The target is a transcriptional regulator from Actinomycetota.

Target sequence: MFDTDQYWVQAAPFRALVARFLDLTGLPWPLIARHAGVPPAVVHRLLYGRDGRAPGRIPSDCARRLLAVDETQLVRLARDRYR

Starting antibody Fv, each chain numbered sequentially: VH: EVQLQQSGAELVRPGASVKLSCTASGFTFTRAYMHWVKQRPEQGLEWIGRIKPKNGIARYAPKFQDKATITADTSSNTAYLQLSSLTSEDTAVYYCTRVGIGTGNEFDYWGQGTTLTVSS VL: DIQMTQTTSSLSASLGDRVTISCRASQDVEKLVNWYQQKPDGTVKLLIYYASSLHSGVPSRFSGSGSGTDYSLTISNLEQEDIATYFCQQALYFPYTFGGGTKVEIK

In silico complex, binder last:
Amino acid sequence: MFDTDQYWVQAAPFRALVARFLDLTGLPWPLIARHAGVPPAVVHRLLYGRDGRAPGRIPSDCARRLLAVDETQLVRLARDRYR
Amino acid sequence: EVQLQQSGAELVRPGASVKLSCTASGFTFTRAYMHWVKQRPEQGLEWIGRIKPKNGIARYAPKFQDKATITADTSSNTAYLQLSSLTSEDTAVYYCTRVGIGTGNEFDYWGQGTTLTVSS
Amino acid sequence: DIQMTQTTSSLSASLGDRVTISCRASQDVEKLVNWYQQKPDGTVKLLIYYASSLHSGVPSRFSGSGSGTDYSLTISNLEQEDIATYFCQQALYFPYTFGGGTKVEIK
Repeated sequence: MFDTDQYWVQAAPFRALVARFLDLTGLPWPLIARHAGVPPAVVHRLLYGRDGRAPGRIPSDCARRLLAVDETQLVRLARDRYR
Repeated sequence: EVQLQQSGAELVRPGASVKLSCTASGFTFTRAYMHWVKQRPEQGLEWIGRIKPKNGIARYAPKFQDKATITADTSSNTAYLQLSSLTSEDTAVYYCTRVGIGTGNEFDYWGQGTTLTVSS
Repeated sequence: DIQMTQTTSSLSASLGDRVTISCRASQDVEKLVNWYQQKPDGTVKLLIYYASSLHSGVPSRFSGSGSGTDYSLTISNLEQEDIATYFCQQALYFPYTFGGGTKVEIK
């Protein structure tokens, strides 16, 4: 019997990745979260931390979804939404 | 640390143009989004538009599309708002503000405002 | 464009009062609502972002709440320095839009 487990990975690369998406597009961060299929709370914590402290880790599923984002499609979304 | 220093008050005649400036310090200018906001006396705030200094691409509210031109000079860390064909409706205080690097979508630092008076 | 409506344009309250300022969006803005304070000298500062998150350095007597179309800012213990005009703003849709402002005075 084969189970899929959620595990935690280092957050810093994914904070940097979300920061890059914001830099490229200027999109509202909740729309970036929705596009990636990641809960808004996870992206909020990546950007703002909790009690001023950045998270050390995030769920592996969220990490995979953020990595799967196509920046070209994200840029197109920004142009179409803010034209 | 973060500072947005705006140019001084302007008194101009109708039909003229004016260029307001906003000089940034304390952050990486090219990685921010710089915004301009208009406030008429006793009025609310109106978003004019924004620019990404890194690529020079500006976007405007429809109301300001034919009134405003936003530019940036990355060598001097300065954003500009040019207003054309001035009328009394352009008499206002103009603020520059920013959306920070790697943060959300809030205007976390504001310039002190520049008063523009359009009078004959 | 999304209209942000602050139905109360001004209010008077006593020192120590709890003050609540309302803001309604013409459509769901998904909690991407910010609150700003403009002092009488024209100085503008961010208070609250994402409906309820307190900006760094802002006194804890300020709080925000809301979702969907209805949002509010609360000052739990009004102080003299809180004399200002308060604006809500949605940041989900371009053009960004602000409420008309609510001026708070001490009586």

All structures and outcomes here are computed predictions, not measurements.

What happens with VH E106->G, in CDR-H3?

Prediction: The design ranks far lower than the start. The glutamate lies against target Y48 and hydrogen-bonds to it, and glycine does neither. The salt bridge from VH K54 to target D23 also disappears.

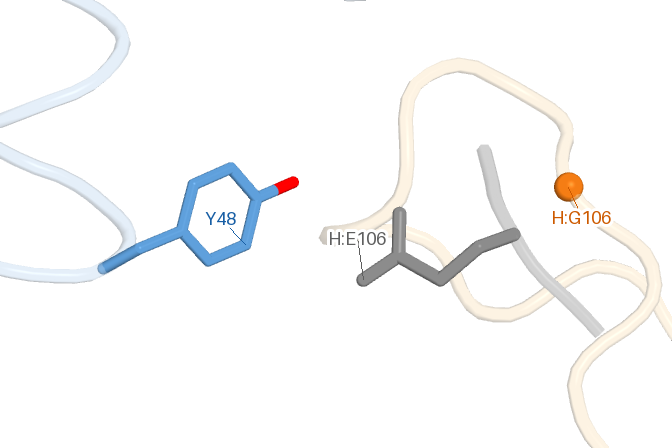
VH E106->G near target Y48, with the old side chain gray, the new orange and target residues blue. The close-ups each come from a single predicted structure, whose polar contacts are dashed; the description keeps to bonds found in a majority of the models.

How does VL L32->I fare in CDR-L1?

Prediction: It ranks lower. Both isomers touch target P28 and P30, so the contacts do not explain the drop.

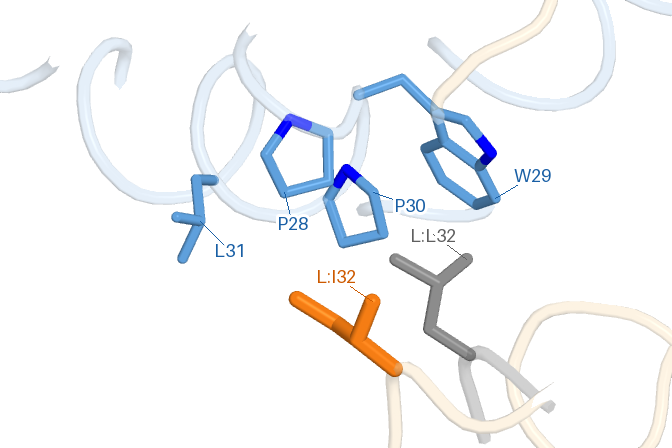
VL L32->I beside target P28, W29, P30 and L31.

What about VH R59->K + VL Y49->R, in CDR-H2 and the framework?

Prediction: The rank is about level, and the start remains the running best. Lysine still meets target Y82 and arginine still meets target Y48, suggesting that other long side chains can serve here.

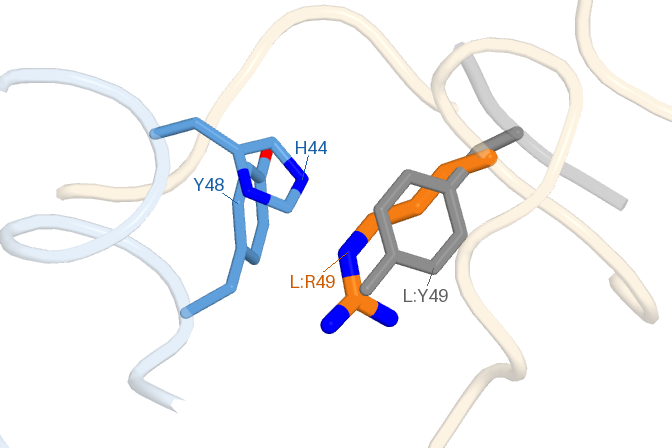
VL Y49->R beside target H44 and Y48.

Where does VL E30->W + VL Y93->N, in CDR-L1 and CDR-L3, place the design?

Prediction: Far lower. Tryptophan rests on target L31 and R34 but gives up the salt bridge to R34, while asparagine replaces packing on target R81 with a hydrogen bond. Either the lost charge or the lost ring could be responsible.

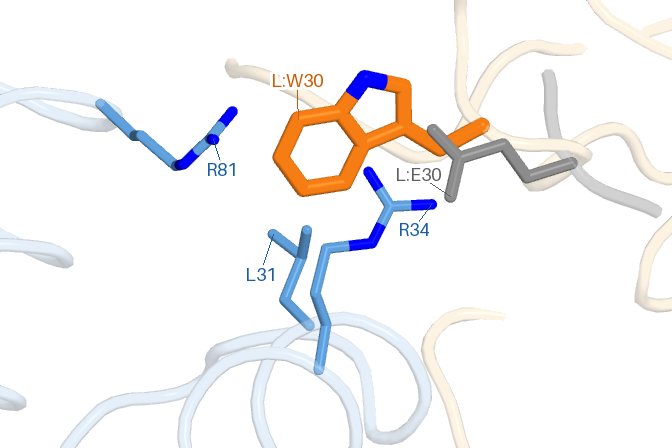
VL E30->W with target L31, R34 and R81.

What follows from VL Y50->R + VL Y93->N?

Prediction: The pair ranks far lower. In CDR-L2, VL Y50 covers target W29 and P30, a nonpolar surface that probably suits a ring better than a charge. The variant cannot be placed reliably, so its contacts are unknown.

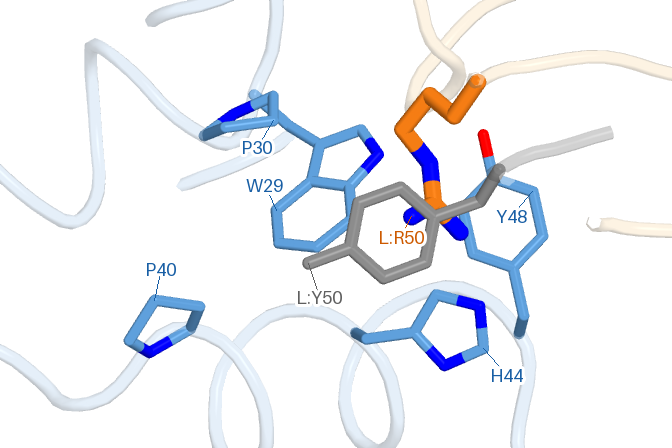
VL Y50->R with target W29, P30, P40, H44 and Y48.

What does VH K52->H do in CDR-H2?

Prediction: It lowers the rank. Histidine hydrogen-bonds to target D23 but, being mostly neutral, lacks lysine's salt bridge. New contacts elsewhere do not compensate, which suggests that the charge matters.

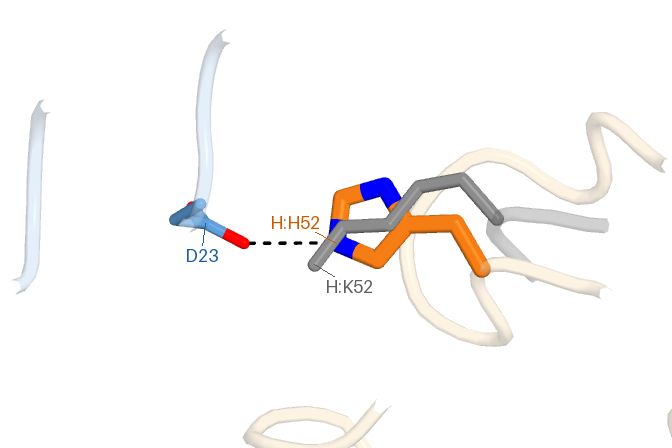
VH K52->H beside target D23.

How does VH G104->N + VL L92->D, in CDR-H3 and CDR-L3, compare?

Prediction: This step ranks higher and becomes the running best. Glycine's backbone bond to target Y48 gives way to an asparagine that nestles against target L22, G26 and L27, hydrogen-bonding to the L22 and L27 backbone. Aspartate trades leucine's contact with target L31 for salt bridges to target R34 and R81 and a backbone bond to R81. Either substitution, or both, may supply the gain.

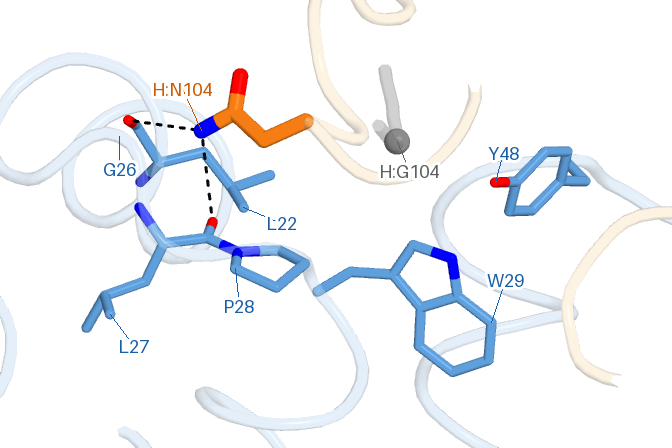
VH G104->N among target L22, G26, L27, P28, W29 and Y48.

What comes of VL S53->N + VL A91->Y, in CDR-L2 and CDR-L3?

Prediction: The design ranks higher, and both are kept. Asparagine hydrogen-bonds to target H44, which serine only grazes in the running best. Tyrosine settles on target P28, which alanine hardly reaches, and its backbone bonds to target R81. The longer reach may outweigh what is lost, including the salt bridge from VL D92 to target R81.

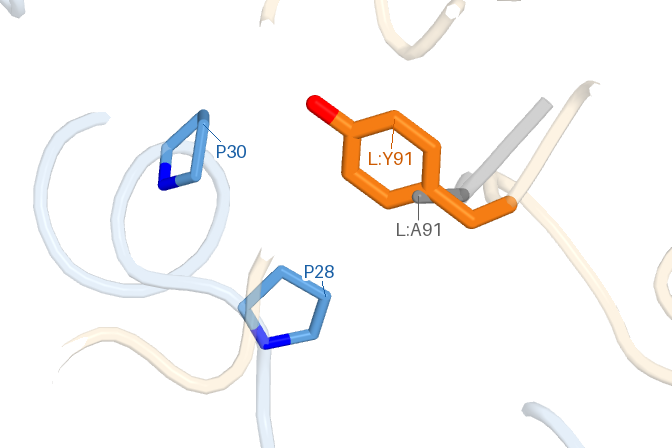
VL A91->Y beside target P28 and P30.

What is the effect of VH K52->D?

Prediction: It ranks lower. The salt bridge to target D23 goes, and aspartate finds no lasting partner, although VH R31 now pairs with target D23. As with histidine, removing the positive charge seems costly.

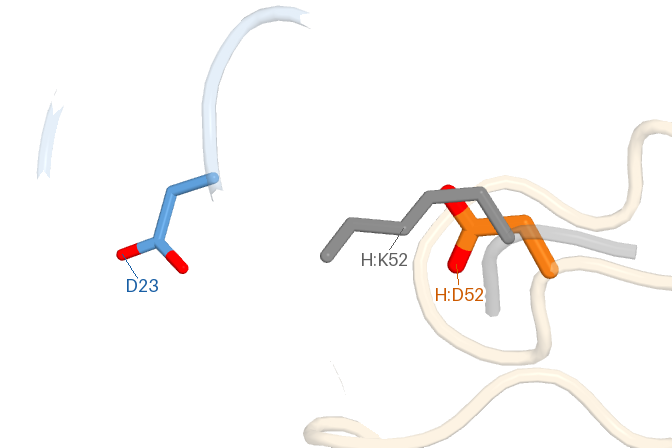
VH K52->D near target D23.

How does the design respond to VH R50->L + VH T103->Y, in CDR-H2 and CDR-H3?

Prediction: It ranks far lower. Threonine pairs backbone to backbone with target W29 and touches target Y48, whereas tyrosine meets target L47 instead. The binder shifts, and VH N104 loses its hold on target L22 and G26. Leucine drops only faint contacts, so the bulky ring is a plausible cause, though it is not tested alone.

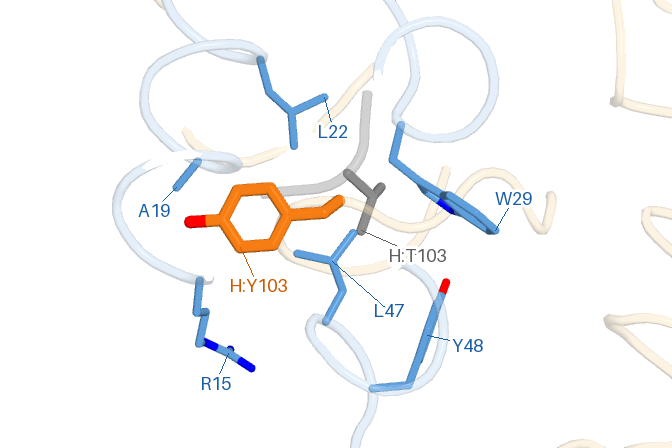
VH T103->Y with target L22, W29, L47 and Y48.

What about VH N104->T + VL F94->L?

Prediction: The rank falls. Threonine merely brushes target W29, without asparagine's bonds to the target L22 and L27 backbone. In CDR-L3, leucine keeps the contact with target Y82 and the backbone bond to target R81, adding one to R83 but no longer packing against R81. Either substitution could account for the fall.

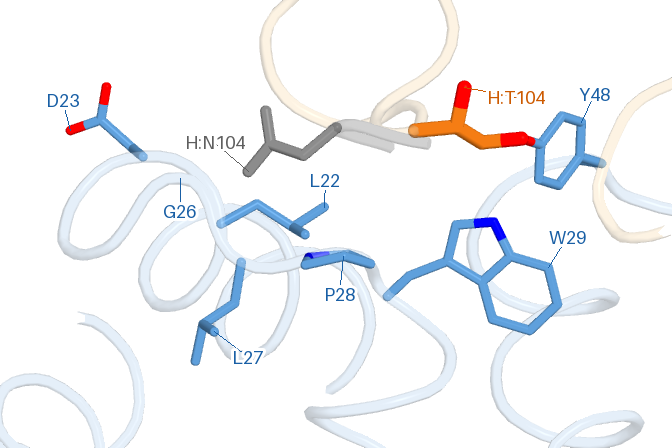
VH N104->T near target L22, G26, L27 and W29.

Where does VH R59->Y + VL F94->G land?

Prediction: About even with the running best, which stays. Both positions lose their packing on target Y82, but glycine retains the backbone bond to target R81. VL Y96 now leans on target Y82, perhaps making up the difference.

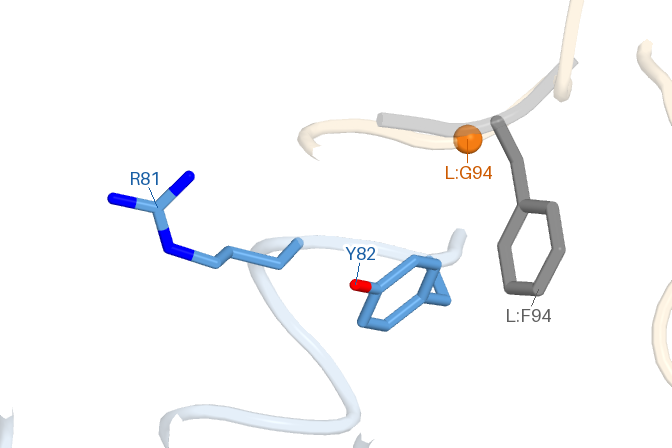
VL F94->G beside target R81 and Y82.

What happens with VL Y50->R + VL F94->Y?

Prediction: This pair ranks far lower. The original rings cover target W29, P30 and P40 and target R81 and Y82, respectively, and the variant has no dependable pose. Arginine at VL 50 again accompanies that result, which casts suspicion on it without isolating it.

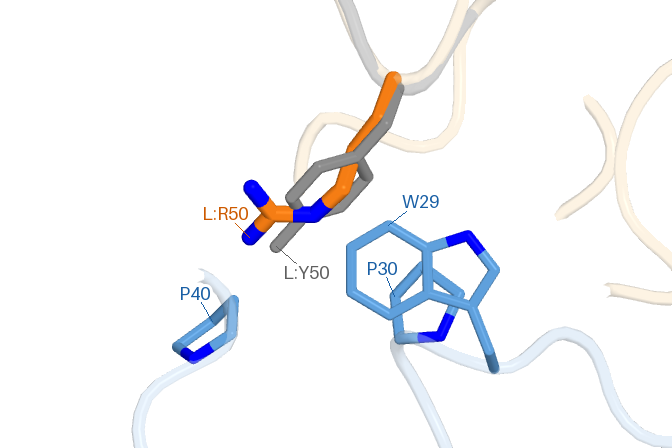
VL Y50->R with target W29, P30 and P40.

How does VL Y96->F fare in CDR-L3?

Prediction: It ranks higher and is carried forward. Tyrosine only skims target R81, while phenylalanine lies against target Y82, so shedding the hydroxyl probably helps the rings meet. Nearby, VL D92 regains its salt bridge to target R81, and VL Y93 hydrogen-bonds to the same arginine.

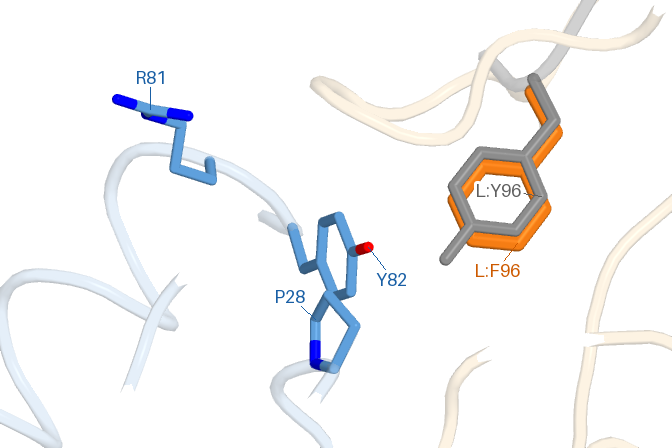
VL Y96->F near target P28, R81 and Y82.

What follows from VL Y50->F + VL Y91->D?

Prediction: The design ranks far lower. Phenylalanine preserves the contacts with target W29, P30 and P40, but aspartate scarcely reaches target P28. A short, charged group beside that nonpolar proline is the likelier cause, though the two substitutions are not separated.

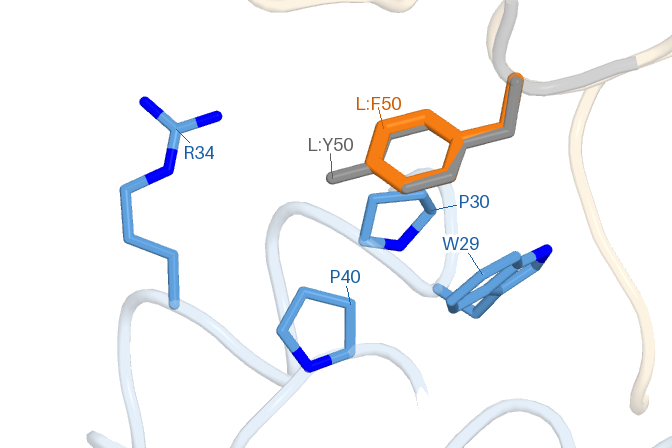
VL Y50->F beside target W29, P30, R34 and P40.

What does VH N105->L + VL Y93->N do?

Prediction: It sends the rank far lower. Leucine loses the contact with target W29, and the neighboring VH T103 and N104 lose hydrogen bonds to the target backbone. At VL 93, asparagine gives up tyrosine's packing and hydrogen bond with target R81. Both loops are disturbed, so the cause is unresolved.

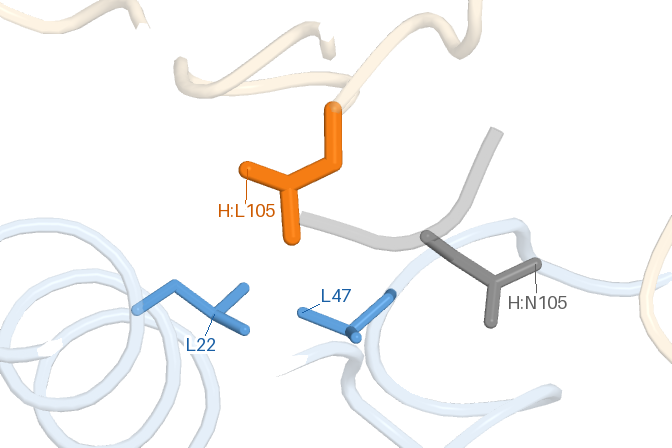
VH N105->L near target L22 and L47, with the old binder laid onto the new pose.

How does VH N104->G + VL F94->L compare?

Prediction: It ranks lower. Leucine keeps phenylalanine's contacts with target R81 and Y82, while glycine forfeits the bonds to target L22 and L27. This points to the asparagine, although both steps that remove it also carry VL F94->L.

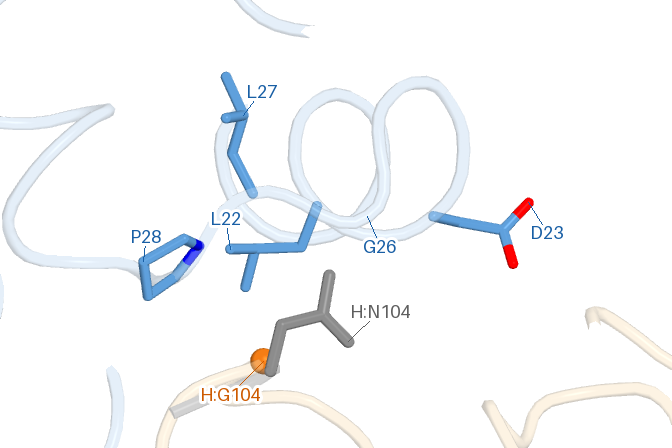
VH N104->G near target L22, D23, G26, L27 and P28.

What comes of VH G100->L + VH G102->S, in CDR-H3?

Prediction: The pair ranks higher and becomes the running best. Their own contacts do not explain why: VH 100 still has no lasting partner, and VH 102 still only grazes target L22 and L47. Replacing glycines may stiffen the loop, and VH I101 and K52 gain contacts with target D23.

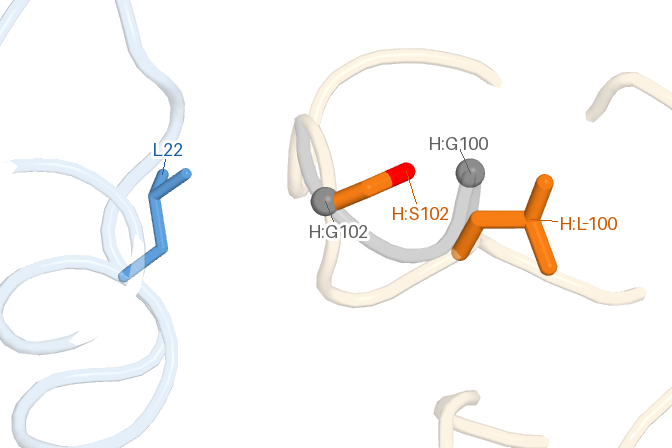
VH G100->L + VH G102->S near target L22.

The overall best carries VH G100->L + VH G102->S + VH G104->N + VL S53->N + VL A91->Y + VL L92->D + VL Y96->F. It ranks far higher than the start, and its interface is predicted with confidence.

Final design: VH: EVQLQQSGAELVRPGASVKLSCTASGFTFTRAYMHWVKQRPEQGLEWIGRIKPKNGIARYAPKFQDKATITADTSSNTAYLQLSSLTSEDTAVYYCTRVLISTNNEFDYWGQGTTLTVSS VL: DIQMTQTTSSLSASLGDRVTISCRASQDVEKLVNWYQQKPDGTVKLLIYYASNLHSGVPSRFSGSGSGTDYSLTISNLEQEDIATYFCQQYDYFPFTFGGGTKVEIK

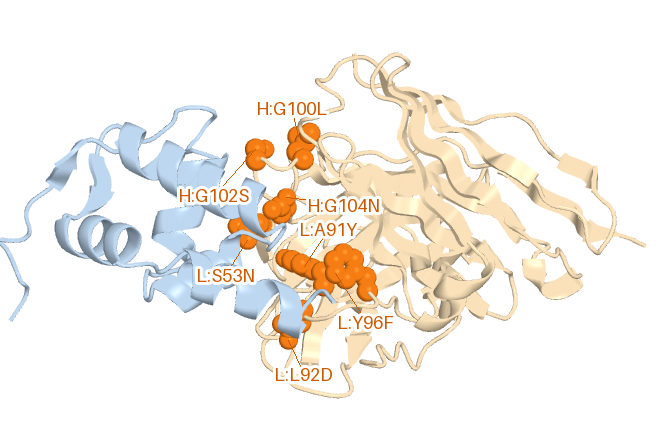
The final complex, with the target pale blue, the binder pale orange and side chains that differ from the start as orange spheres.

Against this target, the predictions favor aromatic rings on the nonpolar patch: VL Y50 over target W29, P30 and P40, and VL Y91 on target P28, with leucine preferred to isoleucine at VL 32. They also favor VL F96 against target Y82 and VL Y93 along target R81. Around these rings they favor complementary charges, with VH K52 and K54 facing target D23, VL E30 facing target R34 and VL D92 facing target R81.

Elsewhere the favored residues are polar: VH N104 for the target L22 and L27 backbone, VH T103 and N105 beside target W29, VH E106 for target Y48 and VL N53 for target H44. VH 59, VL 49 and VL 94 appear more tolerant.

The predictions argue most directly against removing the charge at VH 52 or the side chain at VH 106. Paired substitutions also caution, less certainly, against tryptophan at VL 30, arginine at VL 50, aspartate at VL 91, asparagine at VL 93, and bulky or nonpolar replacements at VH 103 and 105.